The target was a PepSY domain-containing protein from a Chloroflexota bacterium, and the chain used here may be only one domain of it. The binder was a minibinder of 93 residues. Structures and outcomes alike were computed, not measured, so experiments could disagree with any of the effects described below, and whether any of these designs really binds is unknown.

Target sequence: MLTVDEARNVAEVFLQDKYYNSKIHFLNNRLITRNNAQIYELHGAMNMRSHGVFDRFIIDKAANKYLFRIEIDAKEGYVVNYELT

Starting design: GNPFAGHSAEELEQLIRNARALHEEVIRDFEGRVARIAEELARVEATPPGYEYGGYSAEQFRQMIRRHQEQHEQDMRENAELKRLLEEAYAAH

Predicted structure:
Amino acid sequence: MLTVDEARNVAEVFLQDKYYNSKIHFLNNRLITRNNAQIYELHGAMNMRSHGVFDRFIIDKAANKYLFRIEIDAKEGYVVNYELT
Amino acid sequence: GNPFAGHSAEELEQLIRNARALHEEVIRDFEGRVARIAEELARVEATPPGYEYGGYSAEQFRQMIRRHQEQHEQDMRENAELKRLLEEAYAAH
């Protein structure tokens, strides 16, 4: 069974692969049970930055900020579901 | 032309500092991403044969590292060009 730190690592890898230039900040977590499976429910904030270095430097726009909720299977370590708001 | 032409010396000095900070951030971000992917790859590779694993395969993690390395190489080329343009503008101001 994953530790919470291992679950955070799974989540960060997943989110940063989908959103390459994102920065991830975890805020809270809990271990829940659903359909006889234990799941880490992780909450945090994600800052998405512009594509490419030139765009990030020249445009210098504030990054879009999102809140995320992501569910990690505690036994197998895969993403069950995720939401951005 | 040079997109930074027409700035004062003081503005260019600040832009150069900002570009150096961005360069360091890009490196730190890349190193962190690869380290986290490598941790997941190591965990998958340590899994005994026949263990059911519902996440990414070892090969998928290796492909992910390669994609991040390729994107990082492009980022490093852009960082170098950004620094060159700023220094050129500063020398010409």

The starting design placed two helices and a loop between them against the target. Near the start of helix 1, the binder's L15, N18, A19 and L22 lay against the target's F57, joined by F4 from the leading loop and by L82 and L86 from helix 2. L82 also met the target's F54, as did E81 and L85. Farther along helix 1, the binder's E25 and D29 formed salt bridges with basic target residues, among them R49, while R36 paired with E12. I37 and M64 packed against V13, R67 paired with D17, and R33, H68 and Q71 gathered around Y20. The loop residue Y53 rested on E76. Each step below was tried on the best design so far.

### Step 1: M64→I

M64 sat in helix 2 of the binder, where its long, flexible side chain packed against the target's V13 and D17. The substitution kept a hydrophobic residue there but made it shorter and branched.

It was M64→I whose consequences for binding were examined here, and binding was predicted to worsen. The starting design was kept. I64 still packed against D17 but no longer against V13. The likely reason is reach: isoleucine is shorter than methionine, and part of the hydrophobic contact went with the lost length.

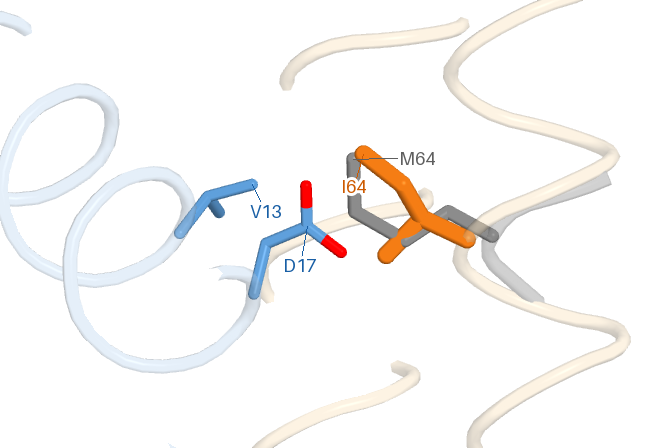
Close-up of M64→I, with the old side chain in gray, the new one in orange and the target's V13 and D17 in blue. Each close-up shows one of several predicted models, with close polar atoms joined by dashes; the discussion ignores those that don't recur across predictions.

### Step 2: I37→L

I37, in helix 1, packed against the target's V13. Leucine has the same number of atoms and is just as hydrophobic, so this substitution changed only the shape of the side chain.

Introduced into this binder, I37→L was a large setback for predicted binding, and it was not kept. L37 still packed against V13. The losses were at its neighbors: R36 gave up its backbone hydrogen bond to N9 and its packing there, and E40 no longer packed against V10. Since size and polarity hardly changed, the shape of the side chain probably mattered, though the contacts do not show how.

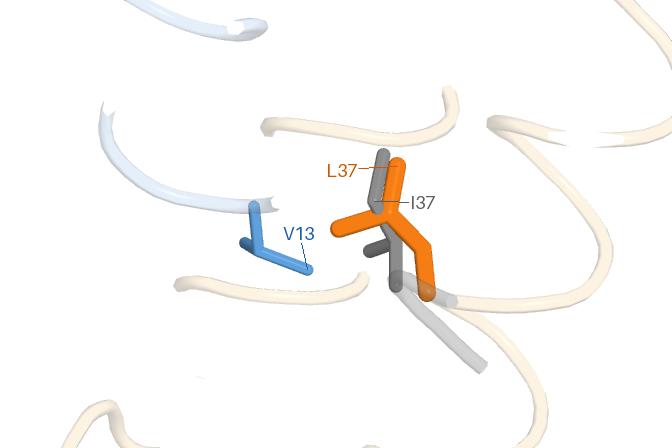
Close-up of I37→L with the target's V13.

### Step 3: R36→Y

R36, in helix 1, was among the busiest residues in the interface. Its backbone hydrogen-bonded to the target's N9, and its side chain packed on N9 and E12, formed a salt bridge with E12 and hydrogen-bonded to Q16. Tyrosine offered an aromatic ring and a hydroxyl in place of the positive charge.

Summed up in a word, the prediction for R36→Y was "worse", and by a wide margin. The starting design stayed in place. Y36 hydrogen-bonded to N9 and packed on N9, E12 and V13, but the salt bridge and the bond to Q16 were gone. Elsewhere, E40 lost V10 and Y53 lost E76. A neutral ring cannot answer the negative charge of E12, which probably contributed.

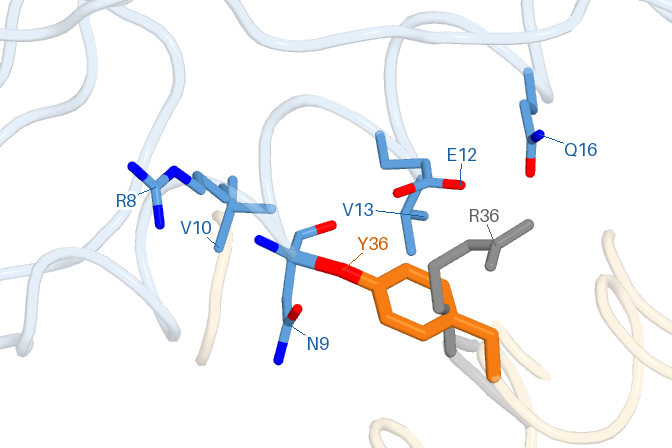
Close-up of R36→Y with the target's R8, N9, V10, E12, V13 and Q16.

### Step 4: D75→E/E78→M

Both residues sat in helix 2. D75 packed against the target's V53. E78 packed against V53 and F54, and its side chain hydrogen-bonded to the backbone of both. One substitution lengthened an acid; the other replaced an acid with a neutral, hydrophobic side chain.

For D75→E/E78→M and predicted binding to the target, the direction was downward, and neither substitution was kept. E75 actually gained contacts: a hydrogen bond to Y20, packing against Y20 and a salt bridge with R56. M78 kept only its packing against V53, while F4 picked up I58. Methionine could not replace the acid's hydrogen bonds, which may explain the drop, but the two changes were not separated.

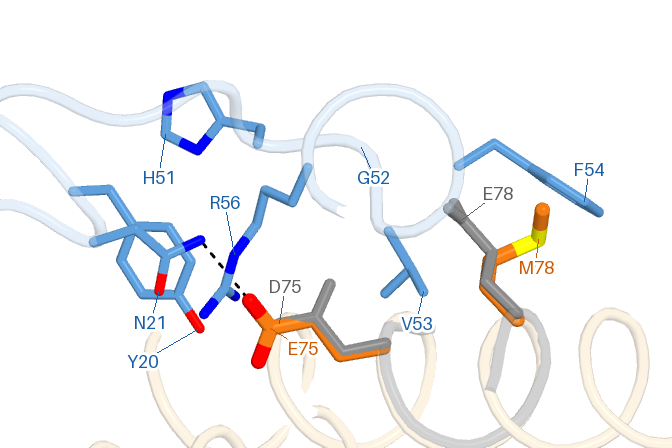
Close-up of D75→E/E78→M with the target's Y20, N21, H51, G52, V53, F54 and R56.

### Step 5: H68→N

H68, in helix 2, packed against the target's Y20. Asparagine is smaller, still polar, and lacks the aromatic ring.

With H68→N introduced, the complex with the target was predicted to be tighter. The substitution was carried forward, and the design bearing N68 became the best so far. N68 itself only grazed Y20, so its own contacts do not explain the gain. The visible addition lay elsewhere: the side chain of R43, in helix 1, now hydrogen-bonded to the backbone of E76 and G77 in a target loop. Those bonds may have helped, but how a change at position 68 led to them is not clear.

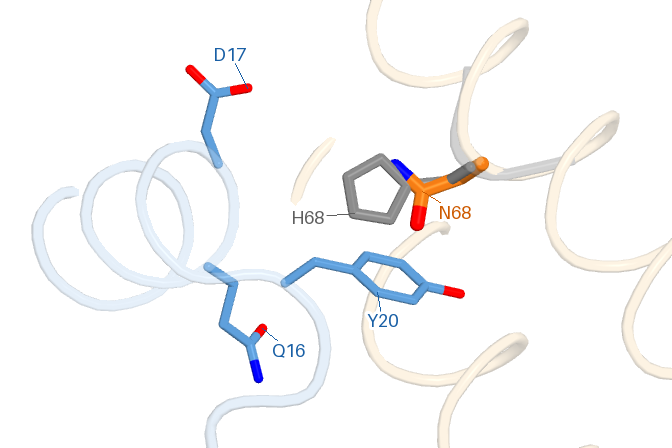
Close-up of H68→N with the target's Q16, D17 and Y20.

### Step 6: R33→I

R33, in helix 1, packed against the target's Q16 and Y20 and hydrogen-bonded to Y20. Isoleucine removed both the charge and the ability to form a side-chain hydrogen bond.

The substitution examined for its effect on binding here was R33→I, and binding was predicted to worsen. The design with N68 remained the best. I33 packed only on Q16, having lost Y20 altogether, and M64 no longer packed on V13. The likeliest cause is the missing partner for Y20, which a purely hydrophobic side chain could not hydrogen-bond.

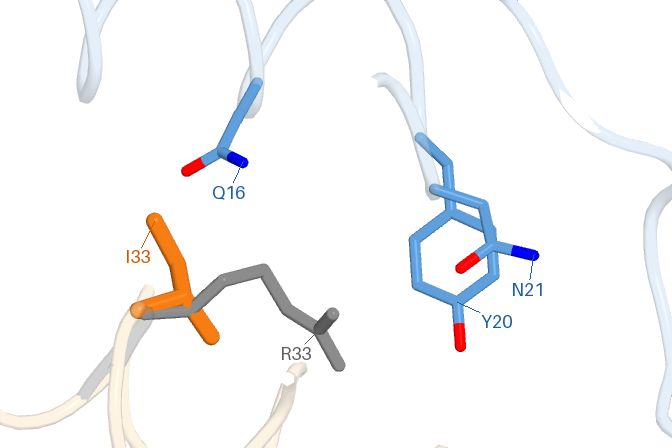
Close-up of R33→I with the target's Q16, Y20 and N21.

### Step 7: F61→Q/E78→R

F61, in helix 2, made only slight contact with the target's V13. E78, farther along the same helix, still packed on V53 and F54 and hydrogen-bonded to their backbone. The pair of substitutions made position 61 polar and reversed the charge at position 78.

Introduced together, F61→Q/E78→R were a large setback for predicted binding, and neither was kept. The whole binder shifted on the target. Q61 held no lasting contact, and R78 merely brushed F54. R43 lost its bonds to the backbone of E76 and G77, and M64 lost V13. Reversing the charge at 78 probably cost the bonds E78 had made, but the shift and the pairing prevent blaming either change.

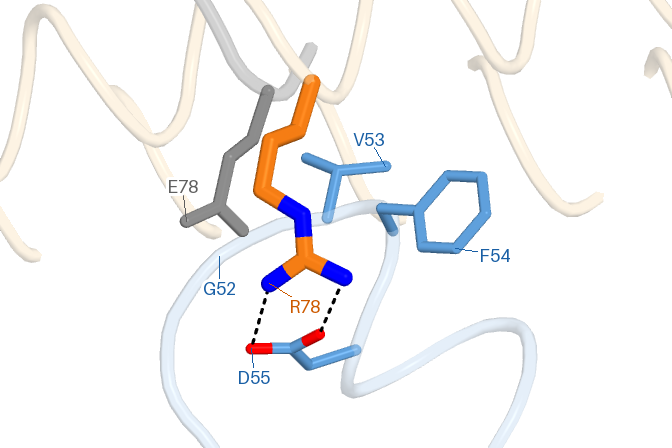
Close-up of E78→R with the target's G52, V53, F54 and D55.

### Step 8: R43→Y/D75→Y

In the best design so far, R43 in helix 1 hydrogen-bonded to the backbone of the target's E76 and G77. D75, in helix 2, hydrogen-bonded to Y20 and packed against V53. Both charged residues became tyrosine.

The word for R43→Y/D75→Y was again "worse", with a large predicted loss, and the best design stayed as it was. Y43 touched nothing steadily. Y75 kept V53 but not the bond to Y20. L82 gained V53, while D29 lost its salt bridge with R56 and E78 lost its bond to the backbone of F54. The loss of so many polar contacts at once probably weakened the modelled complex, though the share of each substitution is unknown.

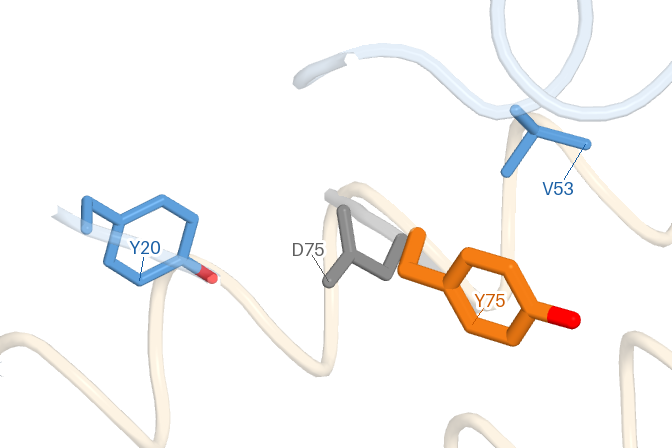
Close-up of D75→Y with the target's Y20 and V53.

### Step 9: N18→P/L86→Y

N18, in helix 1, and L86, in helix 2, both packed against the target's F57. Proline is a poor fit inside a helix, and tyrosine is larger and more polar than leucine.

For N18→P/L86→Y and predicted binding, the direction was downward. Neither was kept. P18 hardly met F57, Y86 had no steady contact, and L15 also came away from F57. E78 stopped packing against V53. New contacts formed from P3 to F54 and I58 and from V26 to V53, but they did not make up the difference. Weaker hydrophobic cover over F57 is a reasonable explanation; which substitution did more cannot be told.

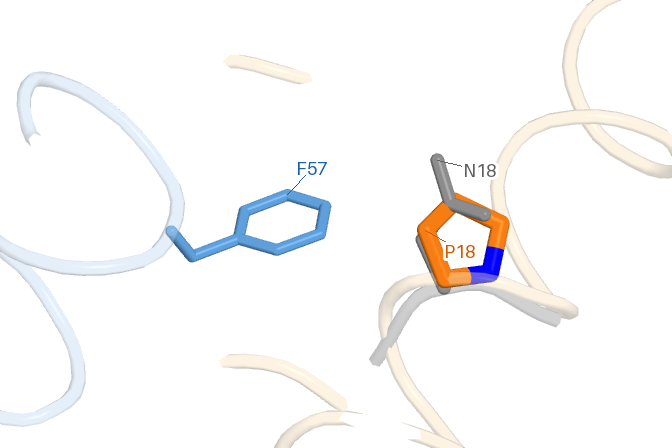
Close-up of N18→P with the target's F57.

### Step 10: S8→T

S8 lay in the loop ahead of helix 1 and had no steady contact with the target. Threonine kept the hydroxyl and added one methyl group.

With S8→T in place, the complex was predicted to be about as tight as before, and the substitution was not carried forward. T8 did not reach the target either. The one recorded difference was that R33 came near R49, a target residue of the same charge. A small change away from the interface would be expected to matter little.

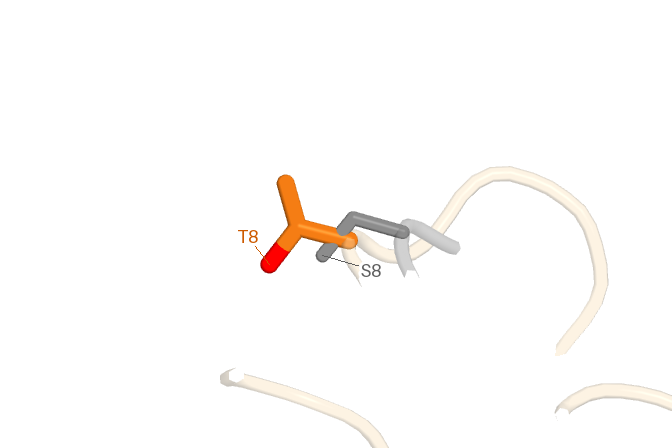
Close-up of S8→T, with no target residue close enough to be drawn.

### Step 11: N79→S

N79, in helix 2, packed against the target's V53. Serine is also polar but smaller.

This step tested N79→S for its consequences, and binding was predicted to hold at about the same level. The substitution was not carried forward at this point. S79 made only a faint contact with V53. The side chain at 79 was probably a minor part of the interface, since D75 and E78 also packed against V53.

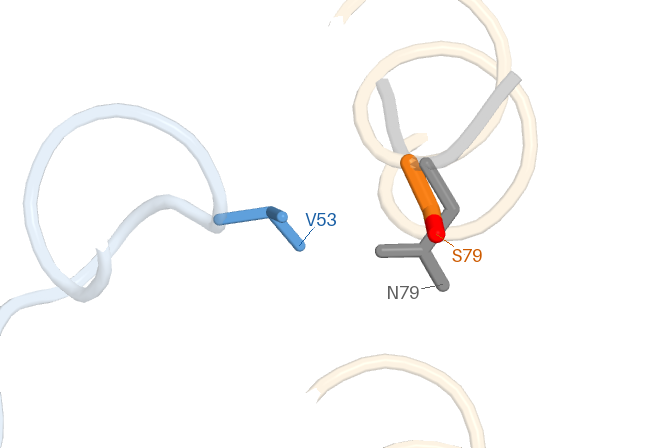
Close-up of N79→S with the target's V53.

### Step 12: D29→L/D75→S

D29, in helix 1, formed salt bridges with the target's K23 and R56. D75, in helix 2, hydrogen-bonded to Y20 and packed against V53. Both substitutions removed a negative charge, one leaving a hydrophobic side chain and the other a small polar one.

Introduced into this binder, D29→L/D75→S were a large setback for predicted binding, and both were dropped. The model found no placement on the target that could be trusted, so there are no new contacts to interpret. Leucine cannot form salt bridges with basic residues, which may be part of the reason, but the two changes were not tested apart.

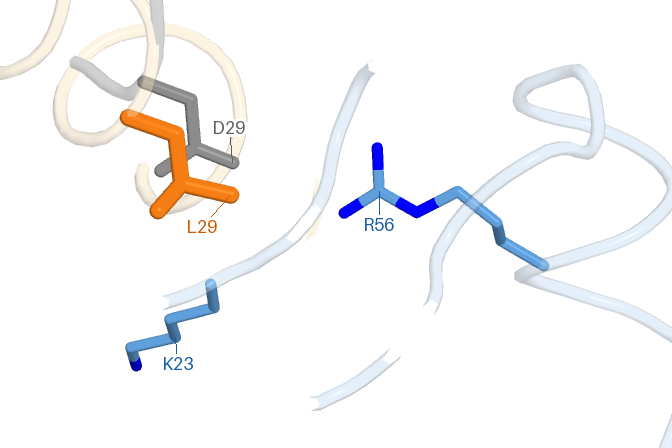
Close-up of D29→L with the target's K23 and R56.

### Step 13: R33→E

R33 still packed on the target's Q16 and Y20 and hydrogen-bonded to Y20. Glutamate kept a charged, polar side chain but reversed its sign.

In a word, R33→E was predicted to be "worse", and far more than slightly. The best design did not change. E33 packed on Q16 but lost Y20, just as isoleucine had at this position, and R36 lost its hydrogen bond to Q16. Losing Y20 again looks like the common thread, although it does not explain why the predicted loss was larger this time.

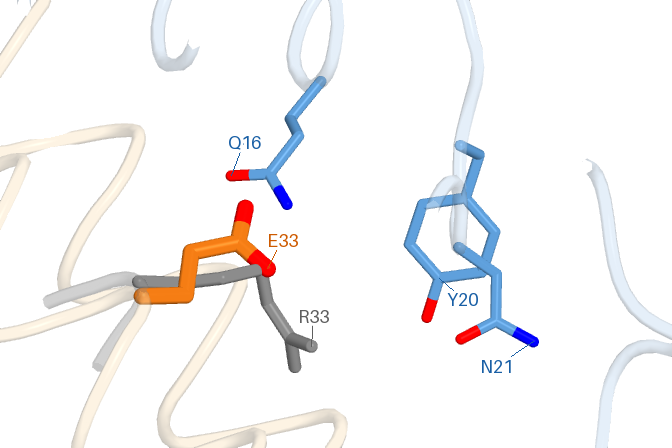
Close-up of R33→E with the target's Q16, Y20 and N21.

### Step 14: L82→W

L82, in helix 2, packed against both F54 and F57 of the target. Tryptophan kept the position hydrophobic but made it much bulkier.

For L82→W and predicted binding, the direction was downward, and leucine was retained. W82 packed on V53 and F54 but lost F57. N79 gained a hydrogen bond to the backbone of V53. Against that, F4 lost F57, R43 lost its bond to the backbone of G77, and D75 lost V53. The larger side chain probably did not fit the space leucine had filled.

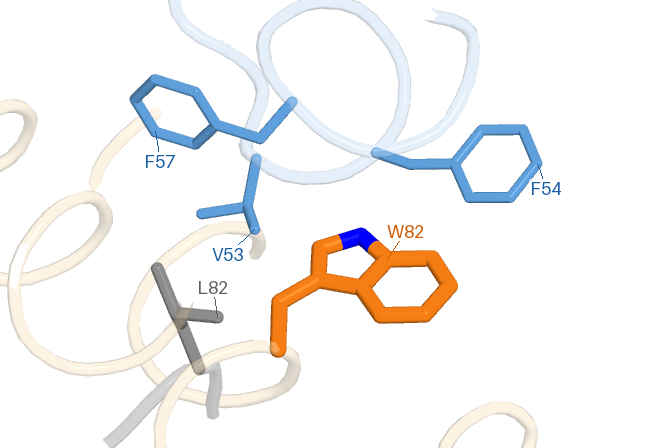
Close-up of L82→W with the target's V53, F54 and F57.

### Step 15: Y53→F/N79→S

Y53, in the loop between the helices, only skimmed the target's E76 in the best design so far. N79 packed against V53. Here the tyrosine lost its hydroxyl, and N79→S, already tried alone, was introduced beside it.

With Y53→F/N79→S introduced, the complex was predicted to be tighter. Both were carried forward alongside N68. F53 packed on E76 and Y78, and the backbone of G50 hydrogen-bonded to E76. S79 again barely met V53. Because N79→S alone had made almost no difference, the gain probably came mainly from Y53→F, whose less polar ring may suit contact with Y78.

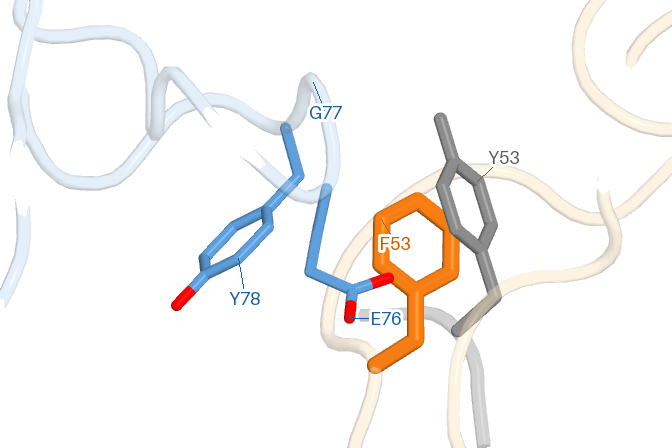
Close-up of Y53→F with the target's E76, G77 and Y78.

### Step 16: R36→S

R36 retained its backbone hydrogen bond to the target's N9, its packing on N9 and E12, its salt bridge with E12 and its hydrogen bond to Q16. Serine is short and neutral.

It was R36→S whose effect was tested here, and binding was predicted to worsen. Arginine stayed. The backbone bond to N9 survived, and the serine side chain added another to N9, but the contacts with E12 and Q16 vanished. G50 also lost its bond to E76. The missing charge and length probably account for much of this.

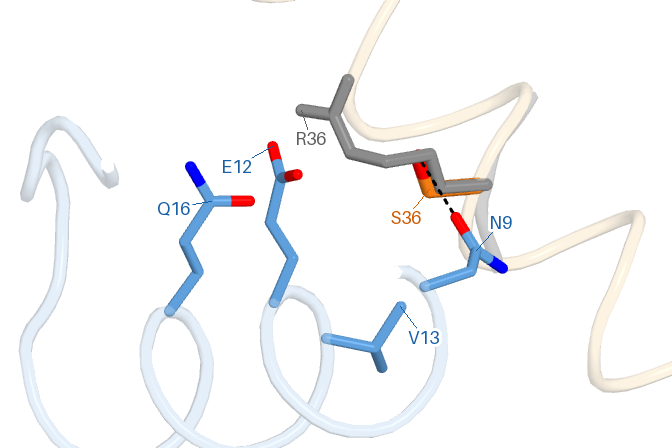
Close-up of R36→S with the target's N9, E12, V13 and Q16.

### Step 17: E40→A/R67→E

E40, in helix 1, hydrogen-bonded to the target's N9 and packed against V10. R67, in helix 2, formed a salt bridge with D17. The substitutions trimmed the first side chain and reversed the charge of the second.

Introduced together, E40→A/R67→E were a setback for predicted binding, and neither was kept. A40 had only a trace of contact with N9, and E67 had none that lasted. R43 exchanged its bonds to the backbone of E76 and G77 for a salt bridge with E6. F53 gained L2 and V10, while G50 lost E76. Glutamate cannot pair with the like-charged D17, a probable cost, but the effect of each change remains unseparated.

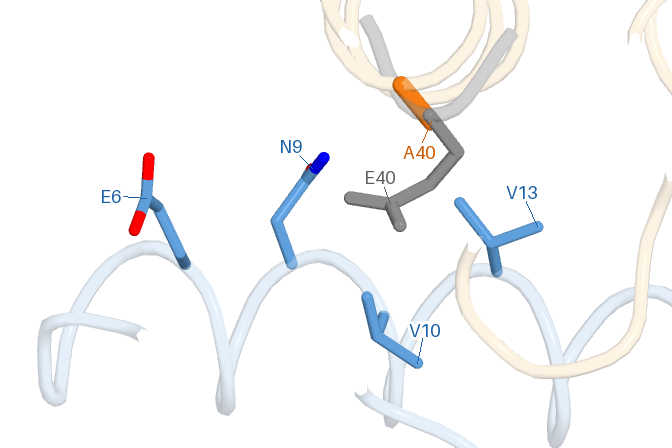
Close-up of E40→A with the target's E6, N9, V10 and V13.

### Step 18: R33→F/F53→I

R33, in helix 1, held the target's Q16 and Y20, and F53, in the loop, packed on E76 and Y78. One substitution put an aromatic ring in place of a charge; the other removed an aromatic ring.

The one-word summary for R33→F/F53→I was "worse", by a large predicted margin. Both original residues stayed. F33 packed on V13 and Q16 but not on Y20. I53 made only light contact with V10, E76 and G77. A backbone-to-backbone bond from G54 to G77 appeared, while R43 and G50 lost their bonds to the same target loop. Phenylalanine could not replace arginine's hydrogen bond to Y20, a likely part of the loss; the role of I53 cannot be isolated.

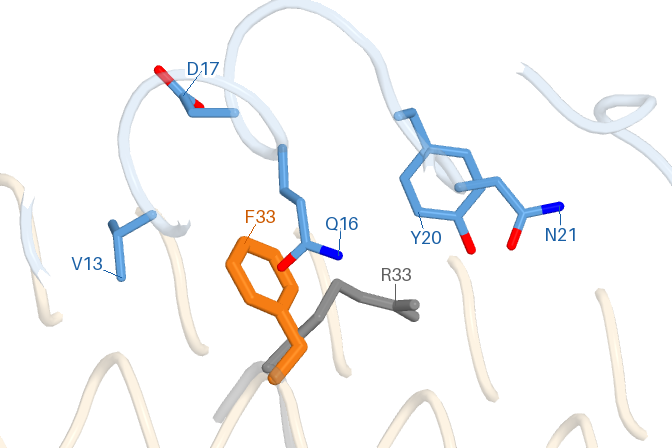
Close-up of R33→F with the target's V13, Q16, D17, Y20 and N21.

### Step 19: R36→F

R36 again had its full set of contacts with the target's N9, E12 and Q16. Phenylalanine replaced them with a ring that had neither charge nor hydroxyl.

For R36→F and predicted binding, the direction was downward, and arginine was kept. F36 packed on N9, E12 and V13. F53 gained N9 and V10, and Y56 gained V13. The salt bridge with E12 and the bonds to N9 and Q16 were lost, as were contacts from D29 to R49, I37 to V13 and E40 to V10. Added hydrophobic contact apparently did not compensate for the lost polar ones.

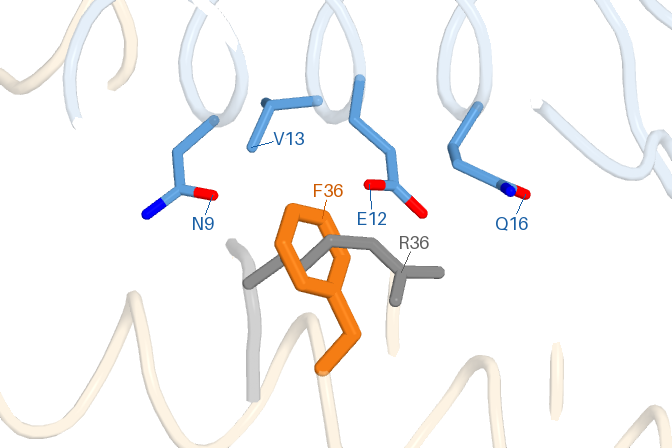
Close-up of R36→F with the target's N9, E12, V13 and Q16.

### The best design overall

The best design was the one reached at step 15: the starting design with H68→N, Y53→F and N79→S. It was predicted to bind far better than the start, with a confidently modelled interface.

Final design: GNPFAGHSAEELEQLIRNARALHEEVIRDFEGRVARIAEELARVEATPPGYEFGGYSAEQFRQMIRRNQEQHEQDMRESAELKRLLEEAYAAH

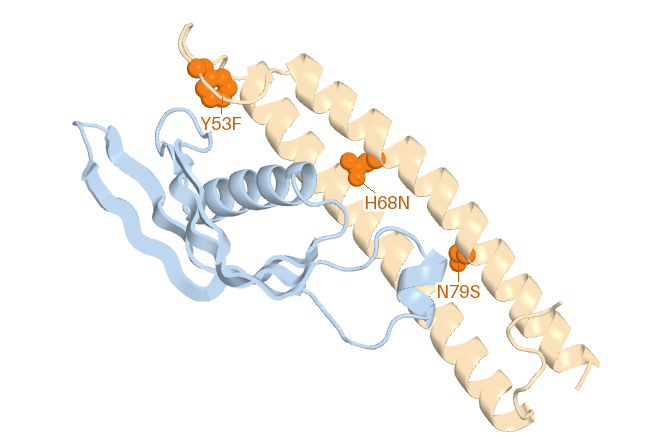
The whole final complex, with the target in pale blue, the binder in pale orange and the side chains that differ from the start, N68, F53 and S79, as orange spheres.

### What this target wants from a binder

The predictions favor hydrophobic cover over the target's F54 and F57, with side chains that fit. Leucine at 82 did better than tryptophan, and the paired loss of N18 and L86 was unfavorable. Against V13, isoleucine at 37 and methionine at 64 were preferred to close relatives, so hydrophobicity alone was not enough.

Arginine is the clearest need at 36, facing E12 and Q16: tyrosine, serine and phenylalanine were all predicted to be worse. Arginine also suits 33, beside Y20, where isoleucine and glutamate each lost out alone and phenylalanine did so in a pair.

Acids at 29, 75 and 78, glutamate at 40, and arginines at 43 and 67 appear worth keeping for their polar contacts, but they were changed only in pairs, so this advice is less certain. At 53, against E76 and Y78, phenylalanine seems better than tyrosine; isoleucine there was never tested alone. Asparagine was favored at 68 for reasons its own contacts do not show, while positions 8 and 79 tolerated small changes.

What the predictions advise against is giving up charge where the target offers an opposite charge, reversing it beside a matched partner, or adding bulk to a hydrophobic site that is already filled.